Scientist: The target is prephenate dehydrogenase from Gammaproteobacteria: MNDTQRQTVLAHLRDSLKAAYQQALDADTRLDALASENLAQFESVLKTGSGFTVEAVRFKPYVEELGQDLVALEASEAFAADLEPLARKLALLLQTLARFKATA

The starting nanobody, numbered sequentially along its chain, is: QVQLVESGGGVVQPGRSLRLSCAASGFTFGSFEMGWYRQAPGKQRELVASILTGRGLTAYADSVKGRFTISRDNSKNTMYLQMNSLKPEDTAVYYCAKRDFENSFPDFDYWGQGTQVTVSS

Colleague: The structures and outcomes we discuss are computed predictions, unverified by measurement.

Scientist: Is binding diminished when the binder carries S31M?

Colleague: Yes, predicted binding falls sharply. Ser31 in CDR1 only grazes the target's Glu64 and Gln68, and with methionine the binder has no reliable placement. Such light contacts don't explain so large a loss.

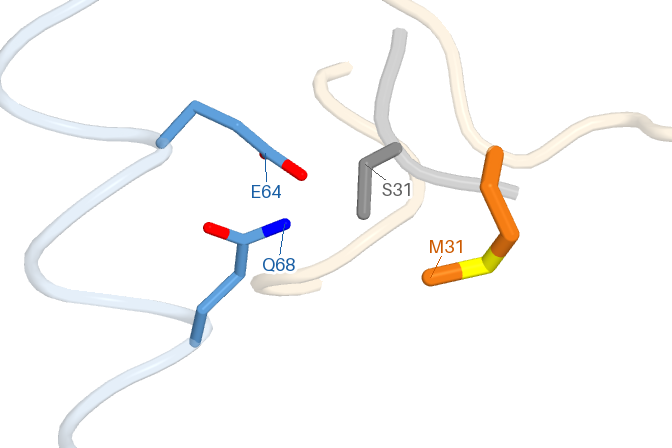
S31M overlaid on the parent pose near target Glu64 and Gln68, with the old side chain gray, the new one orange and target residues blue. Each close-up shows one of several predicted models, with close polar atoms joined by dashes; a bond that most other predictions lack is treated as absent in the text.

Scientist: Would L52F hurt the binder's grip?

Colleague: Yes, it is expected to weaken binding greatly. Leu52 in CDR2 nestles against the target's Tyr21, Val63 and Glu64. Phenylalanine leaves the pose uncertain, perhaps because a rigid ring cannot fit where leucine does.

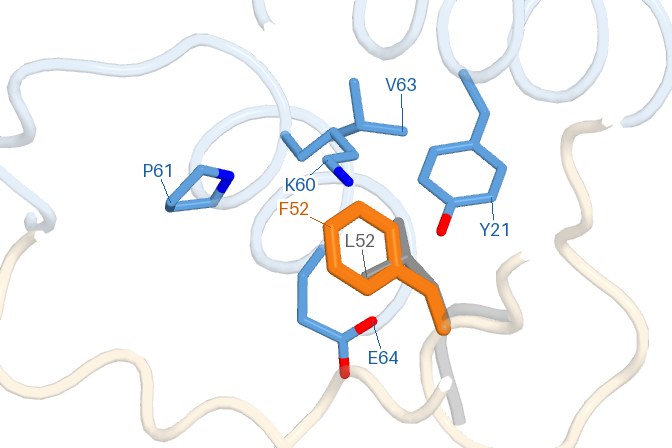
L52F overlaid on the parent pose, with target Tyr21, Val63 and Glu64.

Scientist: Where does I51D land relative to the parent sequence?

Colleague: Far below it, with no dependable pose predicted. Ile51 in CDR2 hydrogen bonds to the target's Tyr21 through its backbone. Aspartate has that backbone too, so its charge may instead disturb the packing that holds the loop in position.

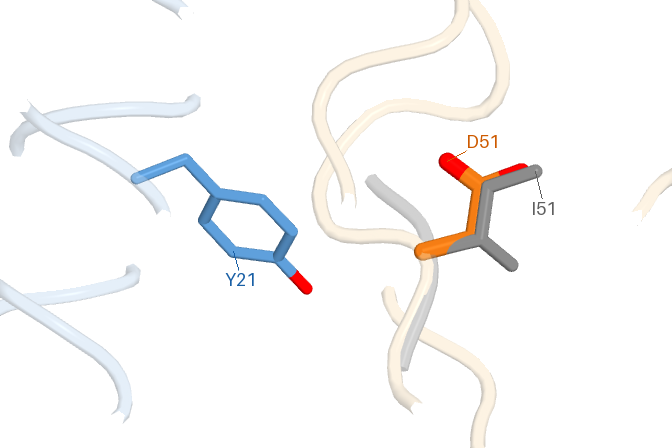
I51D overlaid on the parent pose, with target Tyr21.

Scientist: Would you expect L57V with P106I to destabilise the complex?

Colleague: Yes, likely severely. Leu57 in CDR2 lies against the target's Leu17 and Tyr21, and Pro106 in CDR3 against its Arg58. Valine has less reach and isoleucine lacks proline's rigidity, so either change could be why this candidate has no clear pose.

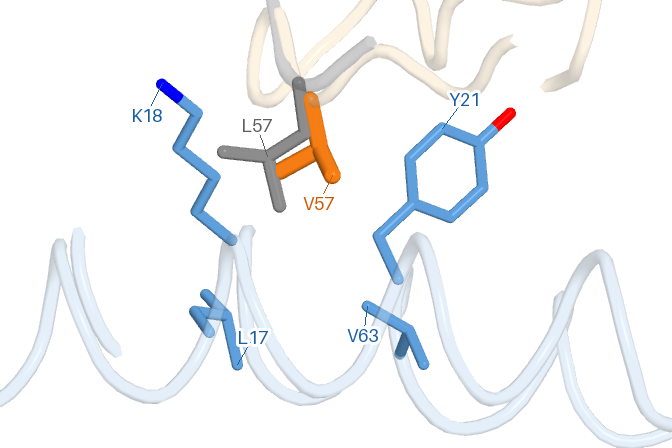
L57V overlaid on the parent pose, with target Leu17, Lys18 and Tyr21.

Scientist: Does L52Q with R99T strengthen or weaken the complex?

Colleague: It weakens the modelled complex greatly, leaving its arrangement unresolved. Glutamine puts a polar amide where the binder's Leu52 offered hydrophobic packing. Replacing Arg99 in CDR3 removes a positive charge near the target's Lys60, which might ease repulsion, but the effects can't be separated.

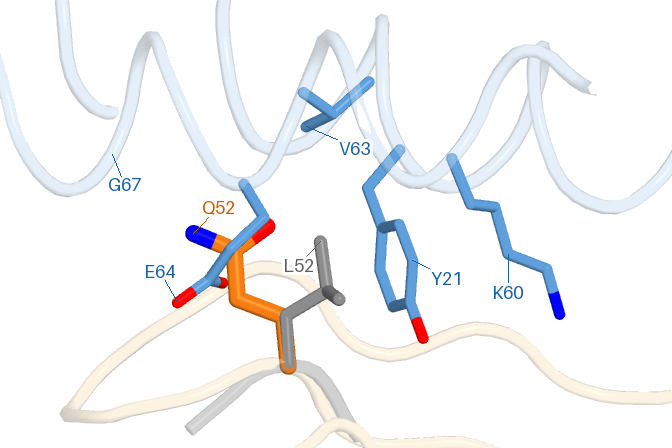
L52Q overlaid on the parent pose, with target Tyr21, Val63 and Glu64.

Scientist: Is binding diminished in the S31T candidate?

Colleague: Yes, it is predicted to be much weaker. Threonine adds just a methyl group where the binder's serine brushes the target's Glu64 and Gln68, yet the pose becomes doubtful. The contacts offer no clear reason.

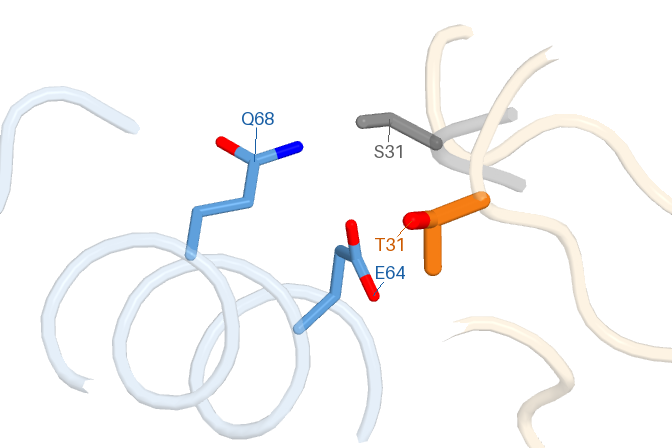
S31T beside target Glu64 and Gln68.

Scientist: Would L52W hurt the grip on the target?

Colleague: Yes, the predicted grip is far weaker, with no settled pose. Tryptophan is much bulkier than the leucine that fits against the target's Tyr21, Val63 and Glu64. Together with phenylalanine, it suggests that shape matters here beyond hydrophobicity.

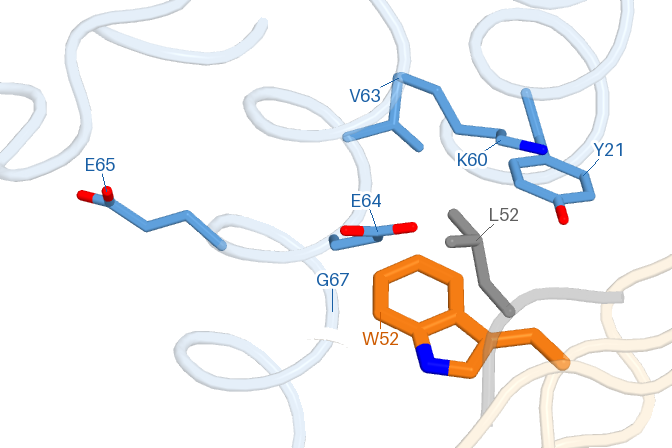
L52W among target Tyr21, Lys60, Val63 and Glu64.

Scientist: Where does T53S with L57Y land?

Colleague: Far below the parent sequence in the predictions, and its contacts are uncertain. Thr53 in CDR2 only skims the target's Glu64, while the binder's Leu57 rests on target Leu17 and Tyr21. Tyrosine may crowd that helix, though losing threonine's methyl could also alter the loop.

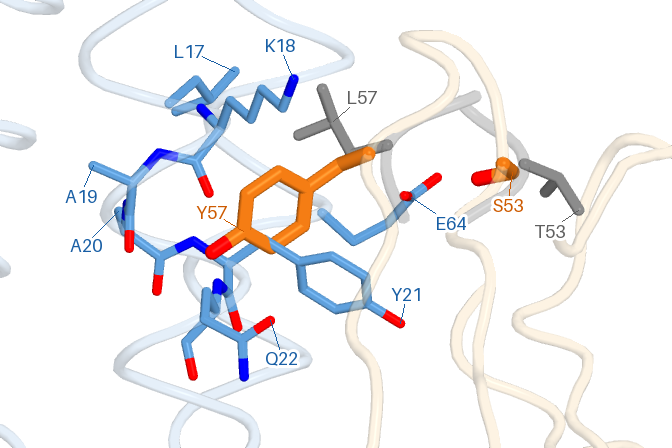
L57Y and T53S overlaid on the parent pose, with target Leu17, Tyr21 and Glu64.

Scientist: Would you expect F32I to destabilise the complex?

Colleague: Yes, it is likely much less stable, and the binder can't be placed reliably. Phe32 in CDR1 hardly meets the target's Glu64, so direct contact explains little. Its ring may support the binder's own loops.

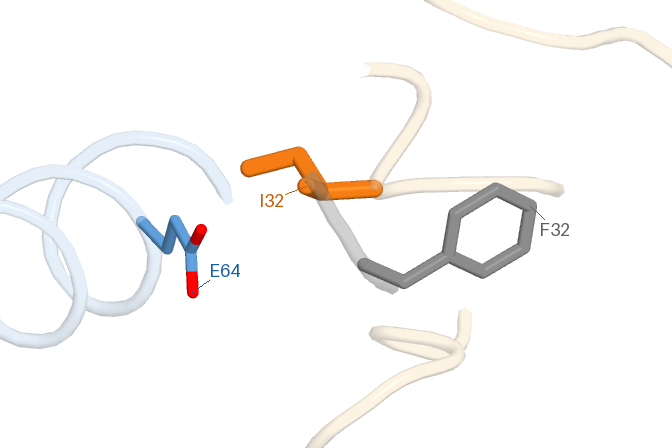
F32I near target Glu64.

Scientist: Does G54E strengthen or weaken the complex?

Colleague: It is predicted to weaken it, though less drastically than the earlier changes. Gly54 in CDR2 lightly touches the target's Val71, and glutamate gives no trustworthy pose. A charge may be unwelcome beside valine, or the loop may need glycine's flexibility.

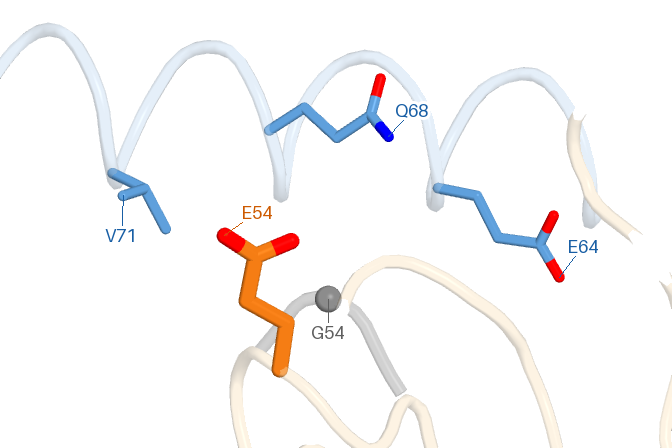
G54E with target Glu64, Gln68 and Val71.

Scientist: Is binding diminished with R55I?

Colleague: No, predicted binding is enhanced, and this becomes the parent sequence. Arg55 in CDR2 lay against the target's Gly67, Leu70 and Val71 and formed a salt bridge with its Glu74, but also sat near its positive Arg14. Isoleucine keeps the Gly67 contact and gains a backbone hydrogen bond to Arg14, while the binder's Glu33 gains packing against target Tyr21. Relief from repulsion plausibly outweighs the lost salt bridge.

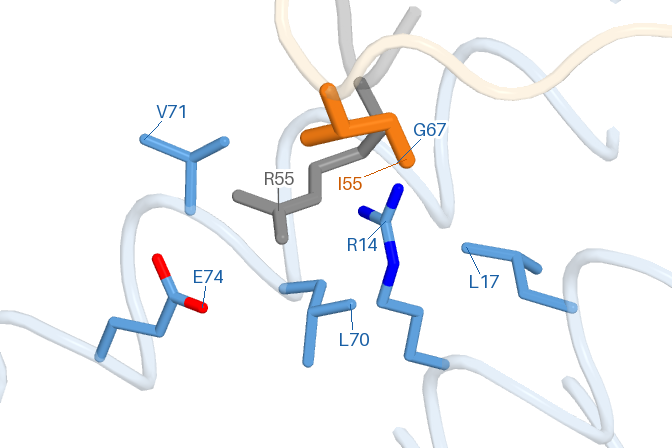
R55I with target Arg14, Gly67, Leu70, Val71 and Glu74.

Scientist: Would S31M hurt the grip of this parent sequence?

Colleague: No, it is now expected to improve it, and the change is carried forward. In this background Ser31 contacts the target's Gln68 and makes a backbone hydrogen bond to it. Methionine gives up that bond but lies across both Gly67 and Gln68. Meanwhile, the backbone bond to target Tyr21 passes from the binder's Ile51 to Leu52, and its Glu33 loses the packing on that ring. Since the same change fared badly before, Ile55 may seat the binder so that methionine can use the open helix surface at Gly67.

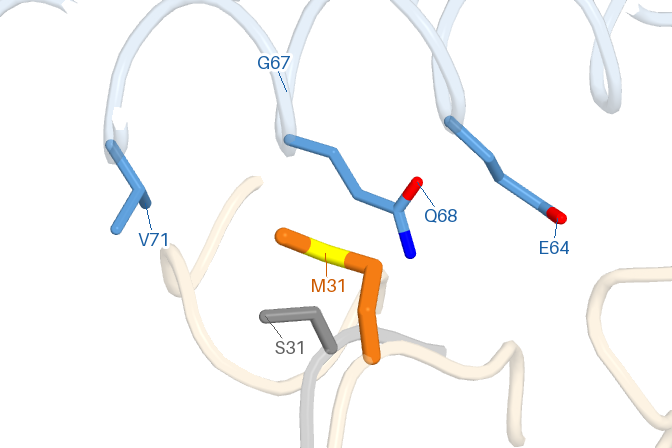
S31M with target Glu64, Gly67, Gln68 and Val71.

Scientist: Where does L52I with L57T land relative to the parent sequence?

Colleague: Far below it, without a convincing predicted pose. Both binder leucines flank the target's Tyr21, with Leu57 also reaching target Leu17 and Lys18. The replacements branch closer to the backbone, and threonine is shorter and more polar, so either could spoil that fit.

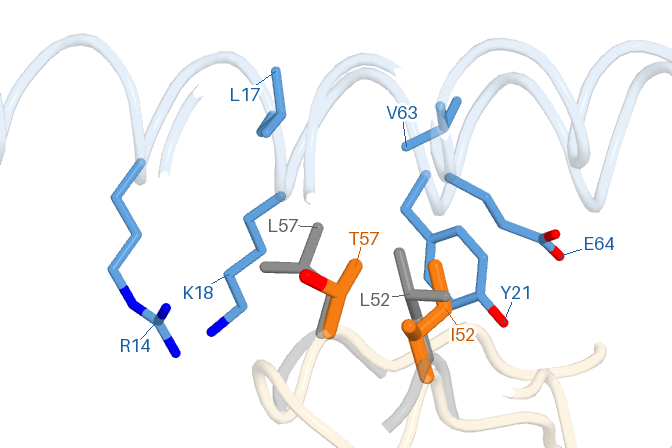
L57T and L52I overlaid on the parent pose, with target Leu17, Lys18, Tyr21 and Val63.

Scientist: Would you expect S50M to destabilise the complex?

Colleague: Yes, a large loss of stability is likely, and the pose is unclear. Ser50 in CDR2 hydrogen bonds to the target's Tyr21. Methionine has no hydroxyl and probably needs more room than this spot allows.

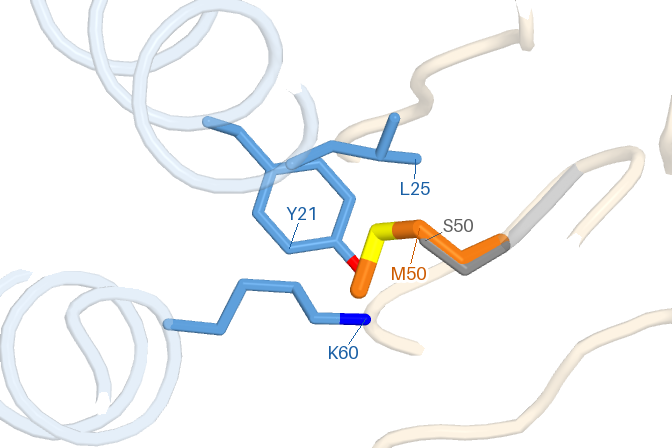
S50M overlaid on the parent pose, with target Tyr21, Leu25 and Lys60.

Scientist: Does E33P strengthen or weaken the complex?

Colleague: It greatly weakens the predicted complex, leaving no well-defined arrangement. Glu33 in CDR1 hydrogen bonds to the target's Tyr21 and lies against its Lys60, forming a salt bridge. Those interactions seem worth the proximity to the target's negative Glu64. Proline can supply neither bond and may also distort the backbone.

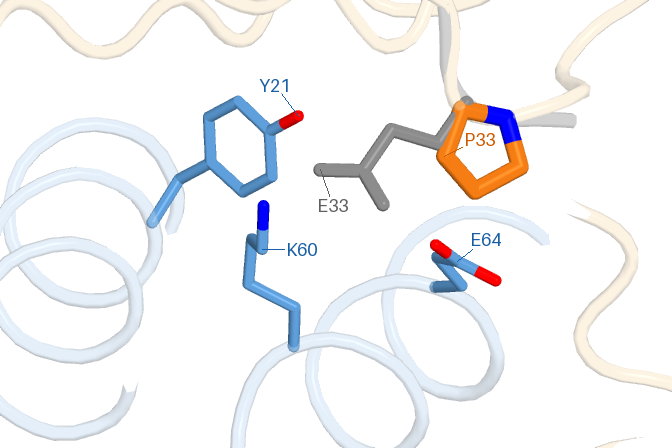
E33P overlaid on the parent pose, with target Tyr21, Lys60 and Glu64.

Scientist: Is binding diminished in the candidate with G56D and F101P?

Colleague: No, it is predicted to be enhanced, and both changes join the parent sequence. Gly56 in CDR2 had no consistent contact, whereas aspartate just reaches the target's Arg14. In CDR3, Phe101 rested on the target's Gln68, while proline only grazes its Glu64. Charge attraction or a stiffer loop could help, but these faint contacts don't settle it, and neither change is seen alone.

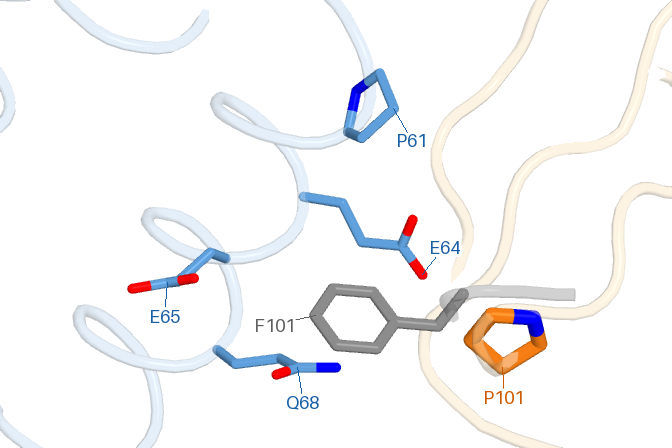
F101P with target Pro61, Glu64, Glu65 and Gln68.

Scientist: Would A59F with R99K hurt the binder's grip?

Colleague: Yes, modelled binding is far weaker and the placement unreliable. Ala59 in CDR2 tucks against the target's Tyr21, Gln22 and Leu25, where phenylalanine probably won't fit. But the binder's Arg99 now forms a salt bridge with target Glu64, and lysine may not reproduce its geometry, so either could be responsible.

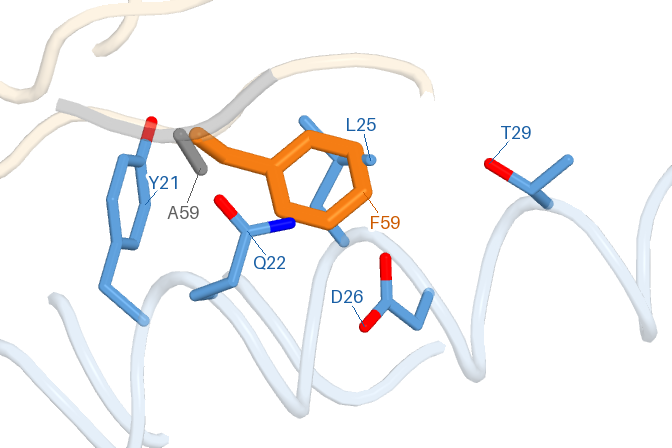
A59F overlaid on the parent pose, with target Tyr21, Gln22 and Leu25.

Scientist: Where does F105Y land?

Colleague: About on par in the predictions, so the parent sequence stays. Phe105 in CDR3 leans on the target's Phe42. Tyrosine instead meets target Pro61 and hydrogen bonds to Glu64, while the binder's Leu52 loses its backbone bond to target Tyr21. The gains and losses appear to cancel.

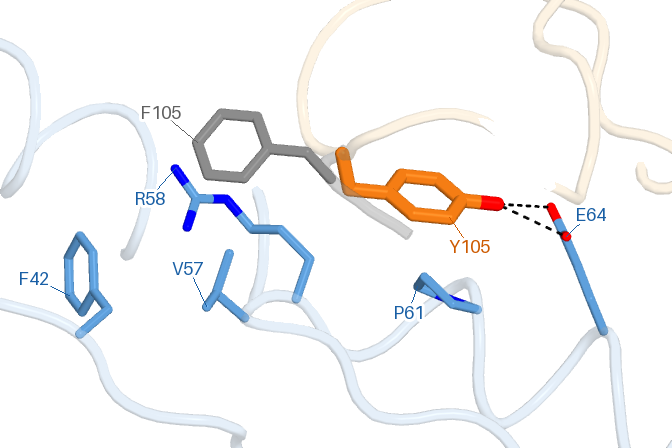
F105Y with target Phe42, Pro61 and Glu64.

Scientist: Would you expect M31Y with D56K to destabilise the complex?

Colleague: Yes, likely by a wide margin. The binder's Tyr31 keeps methionine's contact with target Gln68 but loses Gly67, and its Lys56 loses aspartate's light touch on target Arg14. A stiff ring may follow the helix poorly, and lysine may be repelled by arginine, but their shares are unknown.

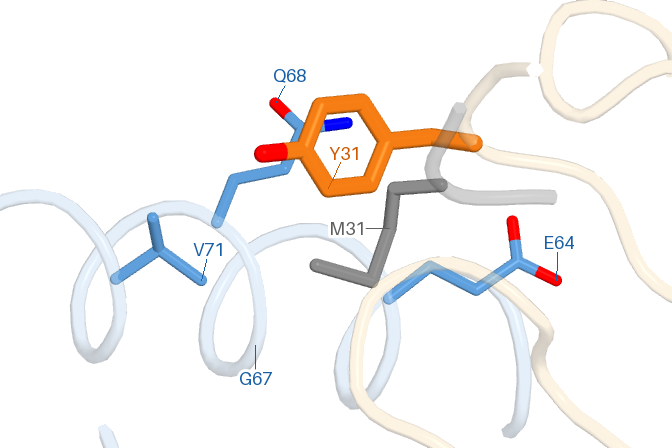
M31Y with target Glu64, Gly67, Gln68 and Val71.

Scientist: Which candidate is best overall?

Colleague: The one carrying R55I, S31M, G56D and F101P, which is predicted to bind far better than the start, with a confidently modelled interface: QVQLVESGGGVVQPGRSLRLSCAASGFTFGMFEMGWYRQAPGKQRELVASILTGIDLTAYADSVKGRFTISRDNSKNTMYLQMNSLKPEDTAVYYCAKRDPENSFPDFDYWGQGTQVTVSS

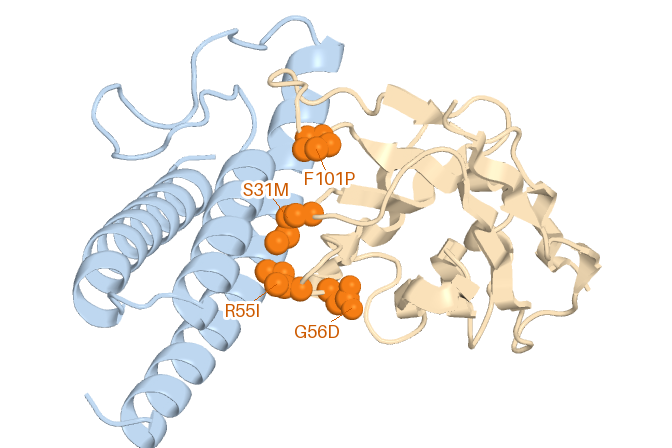
The whole final complex, with the target pale blue, the binder pale orange and side chains that differ from the start as orange spheres.

Scientist: So what does this target want from a binder?

Colleague: The predictions favor a close fit around the target's helical Tyr21. On the binder, that means leucines at 52 and 57, a small hydrogen-bonding serine at 50, probably a small residue at 59, and glutamate at 33 to link target Tyr21 and Lys60. In CDR3, Arg99 pairs with target Glu64, Pro106 rests on target Val57 and Arg58, and position 105 accepts phenylalanine or tyrosine.

Near the target's Arg14, they favor uncharged isoleucine at binder position 55. With that present, flexible methionine at 31 suits the target's Gly67 and Gln68, and the binder's Asp56 and Pro101 are favored as a pair. They argue against positive charge near Arg14, aromatic bulk at binder position 52, acidic residues at 51 or 54, and trading the binder's Phe32 for isoleucine, however little it touches the target.